# A nanobody at the loops of a DUF3558 domain

A single tyrosine, set on a helix, is the only aromatic residue in a site otherwise made of loops and strands. It belongs to our target, a DUF3558 domain-containing protein from the Terrabacteria group, and our binder is a nanobody.

Target sequence: MPSSQPRTSRWAIVVLTALAVTSCHVPNTAAPAPSTAPGDLPVGTSSAAMPKPDTCKLGTRDGQPLPDPHCTPGAVNPAVRQDTIKDTICKTGWTKTVRPPTSKTNTMKAASARSYDLAPGDKGEYDHLVSLELGGAPDDPRNLWVEPGTIPNPKDAVENKLHAAVCSGLIQLAPAQKAIAGNWVTAFDTVGLRVAGGKVCLRDKPTSCVNGHRGDEDGN

Starting nanobody: QVQLVESGGGLVQAGGSLRLSCAASRSSIRILAFGWYRQAPGKQRELVADIDRRGSTNYADSVKGRFTIARDNAKNTAYLQMNSLKPEDTAVYYCNALTLSGASGVLWGQGTQVTVSS

Here is the predicted structure of the unmutated complex.
């Protein structure tokens, strides 16, 4: 029944009101705030909504691609916390136990490509923004994006070195996750690290170093 | 294999102008974004300007009002118009592109020298 009732007038109506509590307000709880806020990253879920077609825009830093934080803010695996890193990301082989099957990620890749307005002939890898070895959410679209990439992918080196720094205790997990999600290109500067001679060192204590070398290629 | 070919660099007196061009070697591919970067001796490479496929631009504060980036999507070519040049603009200028080609999604040109004499 169309609401031709004049309740609209000043106060009606929105009667509608009561029914406005209906599930019609199923929130598309979009990914958290569009900016890279200093707060915690979203906790990953396998039911997070894909961004809508053509609503995401790749950024750049120092000539490298960045995702759109409105679409791909990053998300974390709730099983990976500072107090569980020894049993999760710092345990050899653990990331294989949480890597999603390719059949699932391929369908997510197609939706992500449409969200970033990629054409059918366009290519890119569907990569985690916060990597699995840094406790990234495995199958949450807020943590996955179609990255224009080069082989080898320079983001992989950043991930491997952050992982080594976290697992050695040189830096804490949450700052590393926030840094790579906010801007993977500048993540070392953000957490106060630098690379010297194949090692990852604290910028403020240049003798506090770890080997940045661990099994490469697992990001793919 | 897509390559970026830069041109238009050279020597110019302070207050002068130059126009840099950056052409992708194939016009049929989609370039998501072009960027111009510069590196002076002993300094880190810095962003000068970038432009996305829809024409949205960003500029470094040091060049706002003097430099203009533009692109011709039909030719996959980016341009940097540099006016009111200063000696501190002296650097090697590099073109960068994000491409939708899967083989190499991030492209860099080999650089073109811009020298601004006082």
């Amino acid at each position: 029944m169309p609401s031709s009732q004049p309740r609209t007038s000043r106060w009606a109506i929105v009667v509608l009101t009561a029914l406005a509590v209906t599930s019609c307000h199923v929130p598309n709880t979009a990914a958290p705030a569009p900016s890279t806020a200093p707060g915690d990253l979203p906790v990953g879920t396998s039911s997070a909504a894909m961004p809508k077609p053509d609503t995401c825009k790749l950024g750049t830093r120092d000539g490298q691609p960045l995702p759109d934080p409105h679409c791909t803010p990053g998300a974390v695996n709730p099983a990976v916390r500072q107090d569980t890193i020894k049993d999760t990301i710092c345990k050899t082989g653990w990331t294989k136990t949480v890597r999603p099957p390719t059949s699932k990620t391929n369908t997510m890749k197609a939706a992500s490509a449409r969200s970033y307005d990629l054409a059918p002939g366009d290519k890119g890898e569907y990569d985690h923004l916060v990597s699995l070895e840094l406790g990234g959410a495995p199958d949450d679209p807020r943590n996955l994006w179609v990255e224009p990439g080069t082989i080898p992918n320079p983001k992989d080196a950043v991930e491997n070195k952050l992982h080594a720094a976290v697992c050695s205790g040189l830096i804490q997990l949450a700052p590393a996750q926030k840094a790579i999600a906010g801007n993977w290109v500048t993540a070392f500067d953000t957490v106060g690290l630098r690379v010297a001679g194949g090692k990852v060192c604290l910028r403020d204590k240049p003798t506090s170093c770890v080997n940045g070398h661990r099994g490469d290629e697992d990001g793919n | 294999q897509v390559q970026l070919v830069e041109s238009g660099g050279g020597l110019v007196q302070a207050g002068g102008s130059l126009r840099l061009s950056c052409a992708a070697s194939r016009s049929s591919i989609r370039i998501l974004a072009f960027g111009w970067y510069r590196q002076a001796p002993g300094k880190q490479r810095e962003l000068v300007a970038d432009i996305d496929r829809r024409g949205s631009t960003n500029y470094a504060d040091s060049v706002k009002g003097r430099f203009t980036i533009a692109r011709d999507n039909a030719k996959n070519t980016a341009y940097l118009q540099m006016n009111s040049l200063k000696p501190e603009d002296t650097a090697v200028y590099y073109c960068n592109a994000l491409t939708l080609s899967g083989a190499s999604g991030v492209l860099w040109g080999q650089g073109t020298q811009v020298t601004v004499s006082s």

All structures and effects on binding here come from computation, not experiment. Residues are numbered sequentially along each chain, not by an antibody scheme. Every swap is in the nanobody, and each variant is built on and compared with the reference, the best design so far.

## The three CDR loops

Is G105N predicted to bind more strongly than the starting design?

Result: No, far more weakly. G105 in CDR3 makes a backbone-to-backbone hydrogen bond with target G149, but with asparagine there the nanobody has no reliable placement. Glycine can approach closely and adopt unusual backbone angles, and this spot may need either ability.

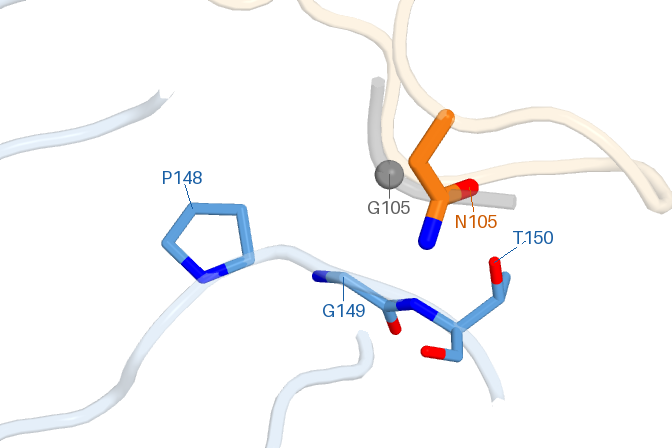
G105N beside target P148, G149 and T150, with the old side chain gray, the new one orange and target residues blue. These views use one predicted model apiece and draw its polar contacts as dashes; the text counts only contacts that most of the models share.

R30F would impair predicted recognition of the target. True?

Result: True, severely. R30 in CDR1 rests against target A119 and D122 and forms a salt bridge with the latter. Phenylalanine has no charge to offer this acidic patch, which may be why no dependable binding mode emerges.

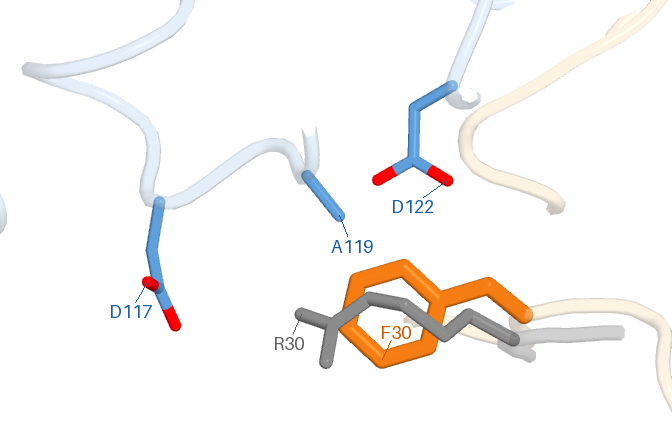
R30F laid onto the earlier pose, near target D117, A119 and D122.

Would R53Y hurt the nanobody's modelled grip?

Result: No, it should hold about steady. R53 in CDR2 forms a salt bridge with target D117. Tyrosine still lies against D117 and adds a hydrogen bond to the backbone of target Y116, apparently an even trade. The reference keeps its arginine.

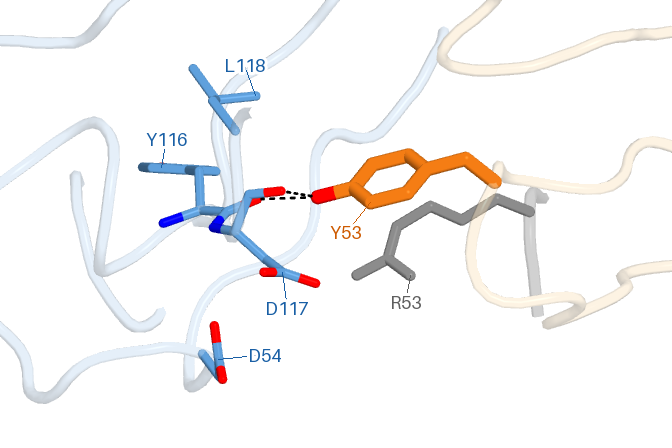
R53Y among target D54, Y116, D117 and L118.

## CDR3 and its surroundings

Is L100F better, worse or the same for predicted binding?

Result: Better, and it becomes the reference. L100 in CDR3 touches target L118 and D122 and bonds backbone to backbone with K123. Phenylalanine keeps all this and extends the packing to target L58, K123, G124, V146, E147 and P148. The broad ring seems to fill a partly hydrophobic hollow that leucine only enters.

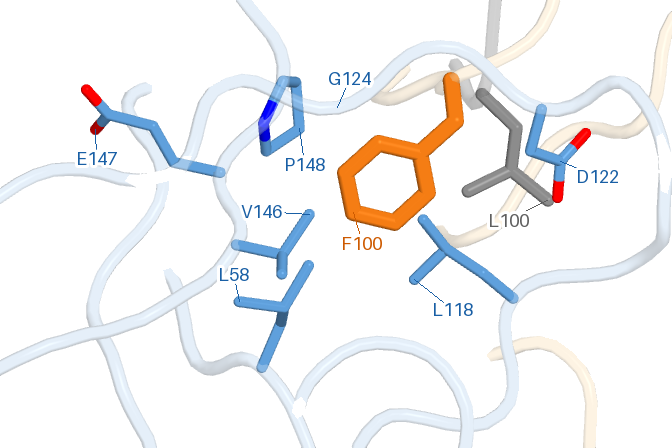
L100F among target L58, L118, D122, G124, V146, E147 and P148.

Is T99M expected to outperform the reference?

Result: No, it falls far short. T99 only grazes target P148, and methionine merely brushes P148 and G149. Yet the nanobody shifts, its D52 stops packing against target K57, and its N96 loses hold of target G63. The branched threonine may help shape CDR3.

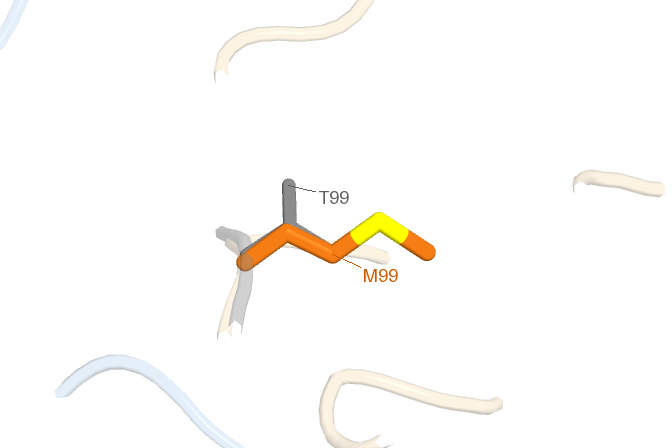
T99M, with the old binder laid onto the new pose and no target residue close enough to draw.

Does N96D/S101D/G105N make a stronger predicted binder?

Result: No, a far weaker one, with no trustworthy pose. In the reference, N96 hydrogen-bonds to the backbone of target G63, S101 to target D122, and G105 to the backbone of target G149. The new aspartates could be repelled by the acidic surface, but G105N is very damaging alone, so we cannot judge them separately.

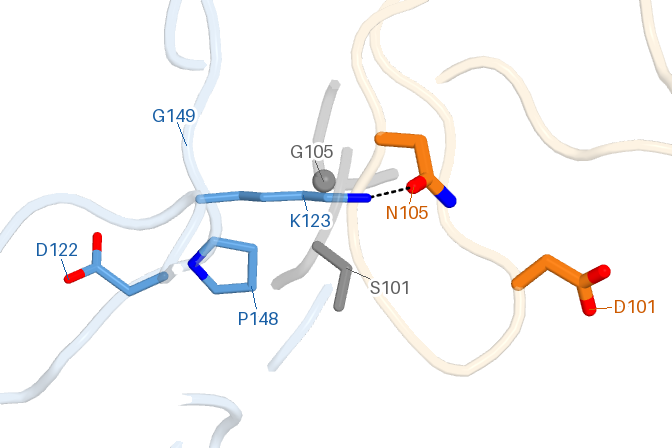
G105N and S101D near target D122, K123, P148 and G149.

Suppose we claim that S104L would harm recognition in the model. Is that so?

Result: Yes, greatly. S104 lightly touches target G149 and T150, whereas leucine finds no lasting partner, and nanobody D52 again stops packing on target K57. These small losses hardly explain the drop; perhaps a bulky, greasy residue unsettles the loop.

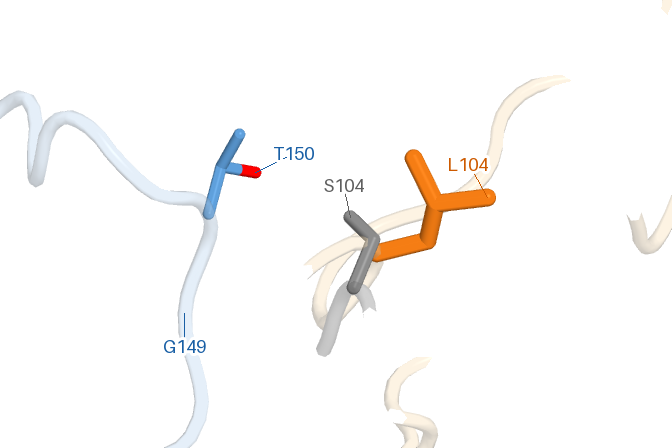
S104L beside target G149 and T150.

Would G105S loosen the predicted hold on the target?

Result: Yes, sharply. Serine packs against target P148 and G149 and hydrogen-bonds to the G149 backbone, while nanobody R54 gains contact with target D117. However, glycine's backbone-to-backbone bond is gone. Since asparagine also fares badly, even a small side chain seems to disturb the fit here.

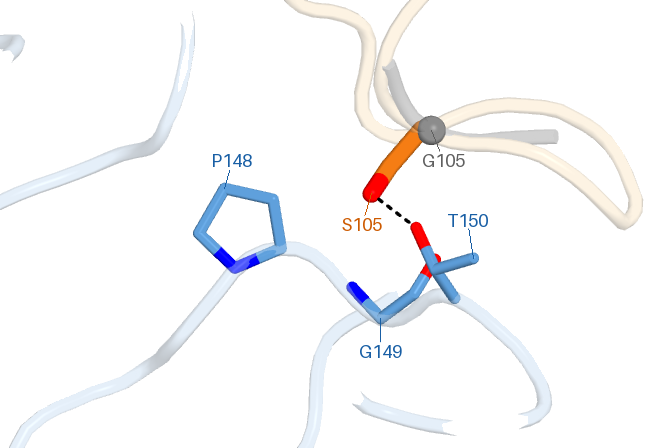
G105S near target P148, G149 and T150, with the old binder laid onto the new pose.

Where does R53F/F100N/V106T stand in computed binding: better, worse or the same?

Result: Far worse. F53 touches target D117 without arginine's salt bridge. N100 hydrogen-bonds to target D122 but gives up the ring's broad packing and the backbone bond to K123. T106 replaces valine's packing on target T150 with hydrogen bonds to T150 and the G63 backbone, and the pose moves. Losing F100 is a plausible cause, though no swap is isolated.

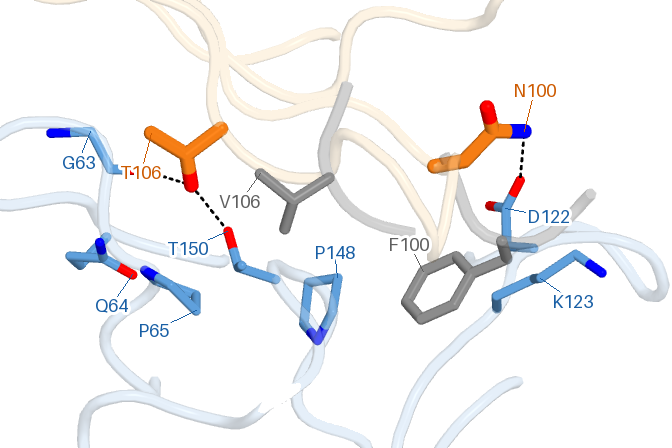
F100N and V106T among target G63, Q64, P65, D122, K123, P148 and T150.

## The face toward target L58, T60 and G63

Does L32Y/A33F/D50W outperform the reference in the model?

Result: Yes, and all three swaps are carried forward. In CDR1, L32 only skims target L58 and P148, whereas Y32 packs on L118 and hydrogen-bonds to D122 and the D117 backbone. A33 has no stable partner, while F33 covers target L58, G59 and T60. In CDR2, W50 packs on T60 where D50 made a hydrogen bond.

Nanobody D52 and L98 lose their packing on target K57 and T60, respectively. The aromatic rings presumably more than compensate, but the credit belongs to the group.

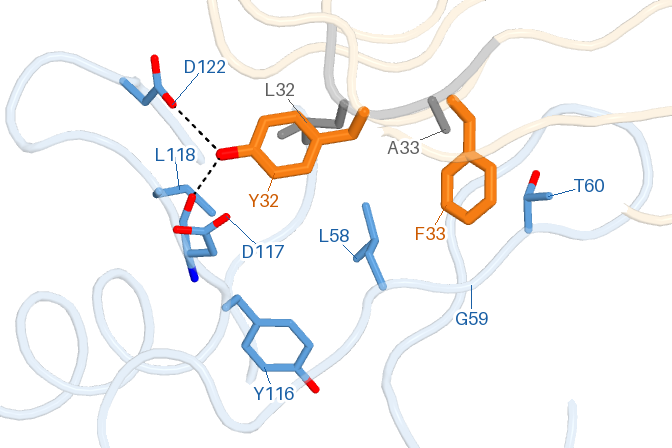
L32Y and A33F against target L58, G59, T60, Y116, D117, L118 and D122.

Is N96Q a stronger binder than this reference, as computed?

Result: No, weaker. Like asparagine, glutamine at this CDR3 position touches target G63 and hydrogen-bonds to its backbone. The pose shifts, however: nanobody F33 leaves target L58 and G59, V106 leaves T150, and L98 gains P148. The longer side chain may make the same bond with poorer geometry.

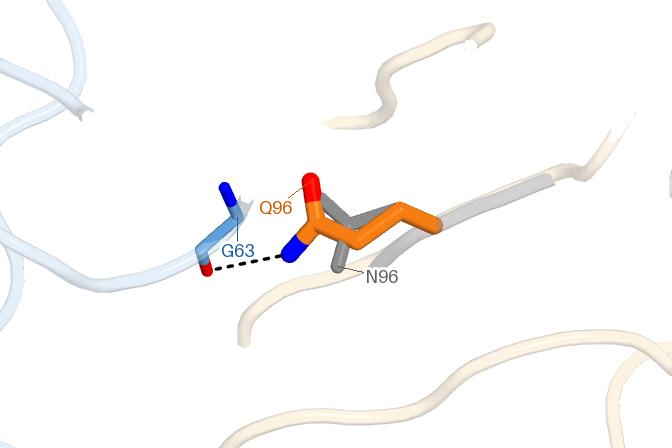
N96Q beside target G63, with the old binder laid onto the new pose.

True or false: I29V would impair predicted recognition?

Result: False; it stays about the same, and I29 is retained. Neither residue at this CDR1 position touches the target consistently. The pose shifts, with the same contacts lost and gained as in N96Q, so those changes alone cannot explain that variant's decline.

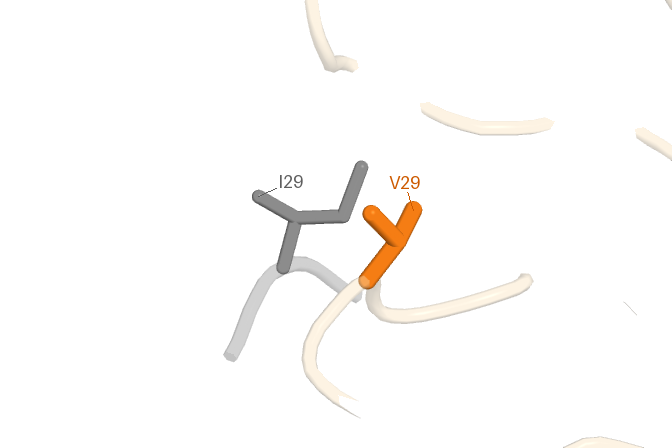
I29V, with no target residue close enough to draw.

Would L98F be expected to weaken the nanobody's grip?

Result: Yes, by a wide margin. L98 in CDR3 packs on target P65, and phenylalanine reaches P148 too. The nanobody moves, bringing its Y37 and L47 to target T60 and its R53 to D122. Meanwhile its F33 leaves target G59, and the hydrogen bonds from N96 to target G63 and G105 to target G149 break. The ring probably pushes CDR3 out of position.

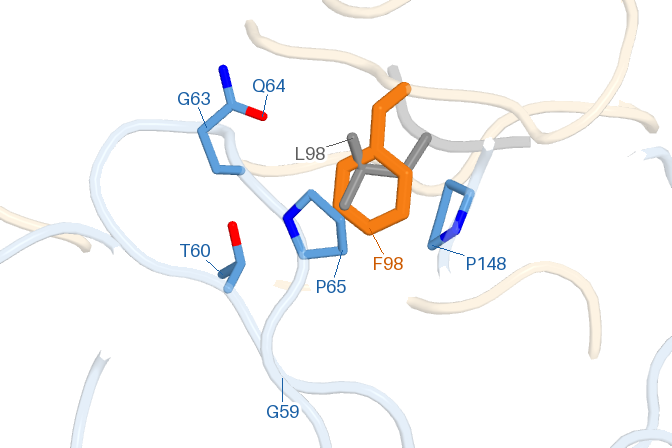
L98F among target G59, T60, G63, Q64, P65 and P148.

## Around the charged residues and target T60

Is R30L/D52N/S101G predicted to bind better, worse or the same?

Result: Far worse, with no credible placement on the target. In the reference, R30 hydrogen-bonds to the backbone of target D117 and packs on A119, D52 forms a salt bridge with target K57, and S101 just grazes target D122. Removing two charges that complement the target could be responsible, as could extra flexibility in CDR3; this variant cannot separate them.

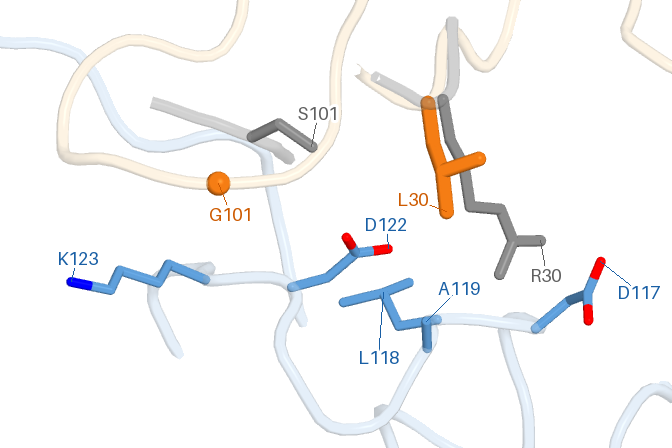
R30L and S101G laid onto the earlier pose, near target D117, L118, A119, D122 and K123.

Does F33V outperform the reference at modelled binding?

Result: Yes, and it is kept. F33 spans target L58, G59 and T60, while valine touches only T60. Nanobody L98 now reaches target L58, although nanobody R54 loses a salt bridge with target D117. The smaller residue may let its neighbours settle more closely, so the earlier triple swap need not have owed its gain to this ring.

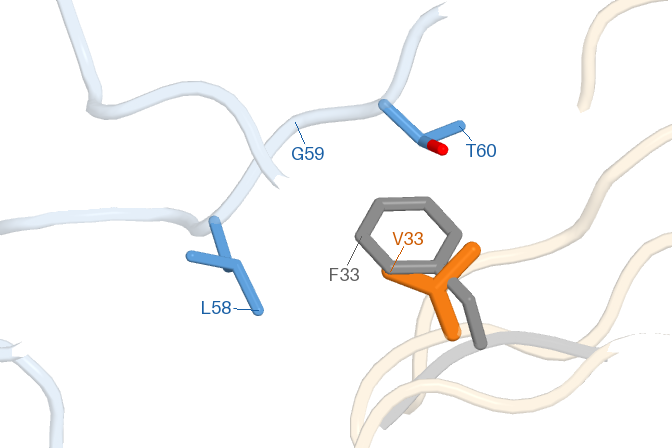
F33V beside target L58, G59 and T60.

## What this target asks of a binder

The best design overall carries L32Y/A33V/D50W/L100F. It is predicted to bind far better than the starting nanobody, with a confidently modelled interface.

Final sequence: QVQLVESGGGLVQAGGSLRLSCAASRSSIRIYVFGWYRQAPGKQRELVAWIDRRGSTNYADSVKGRFTIARDNAKNTAYLQMNSLKPEDTAVYYCNALTFSGASGVLWGQGTQVTVSS

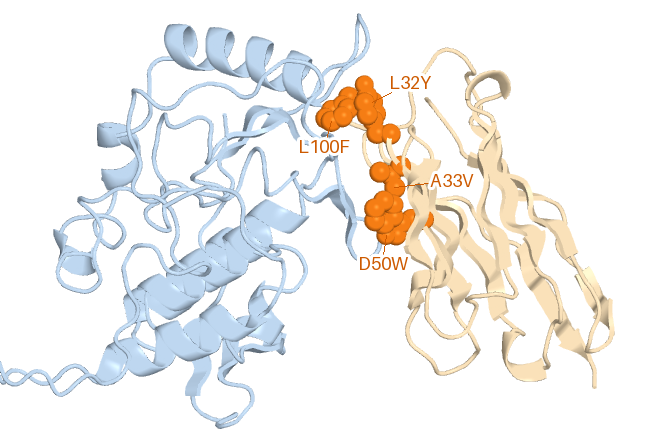
The final complex, with the target pale blue, the binder pale orange and side chains that differ from the start as orange spheres.

The predictions favor phenylalanine at binder position 100, nestled among target L58, L118, V146 and P148. Elsewhere in CDR3 they favor restraint: glycine at 105 against the backbone of target G149, asparagine at 96 for the backbone of target G63, and leucine at 98 against target L58, Q64 and P65. Framework Y37 and W108 also meet target G63.

At the target's acidic D117 and D122, the favored design offers R30, Y32 and R53, though tyrosine serves about equally at 53. Binder D52 pairs with target K57, and binder R54 with target D54. Target T60 is covered by the compact V33 and the broad W50; the benefits of W50 and Y32 are seen only in combination.

The predictions argue against replacing R30 with phenylalanine, giving position 105 a side chain, or enlarging 96, 98, 99 or 104, even where the original residue scarcely meets the target. They reward added bulk where there seems to be room for it and the backbone hydrogen bonds survive.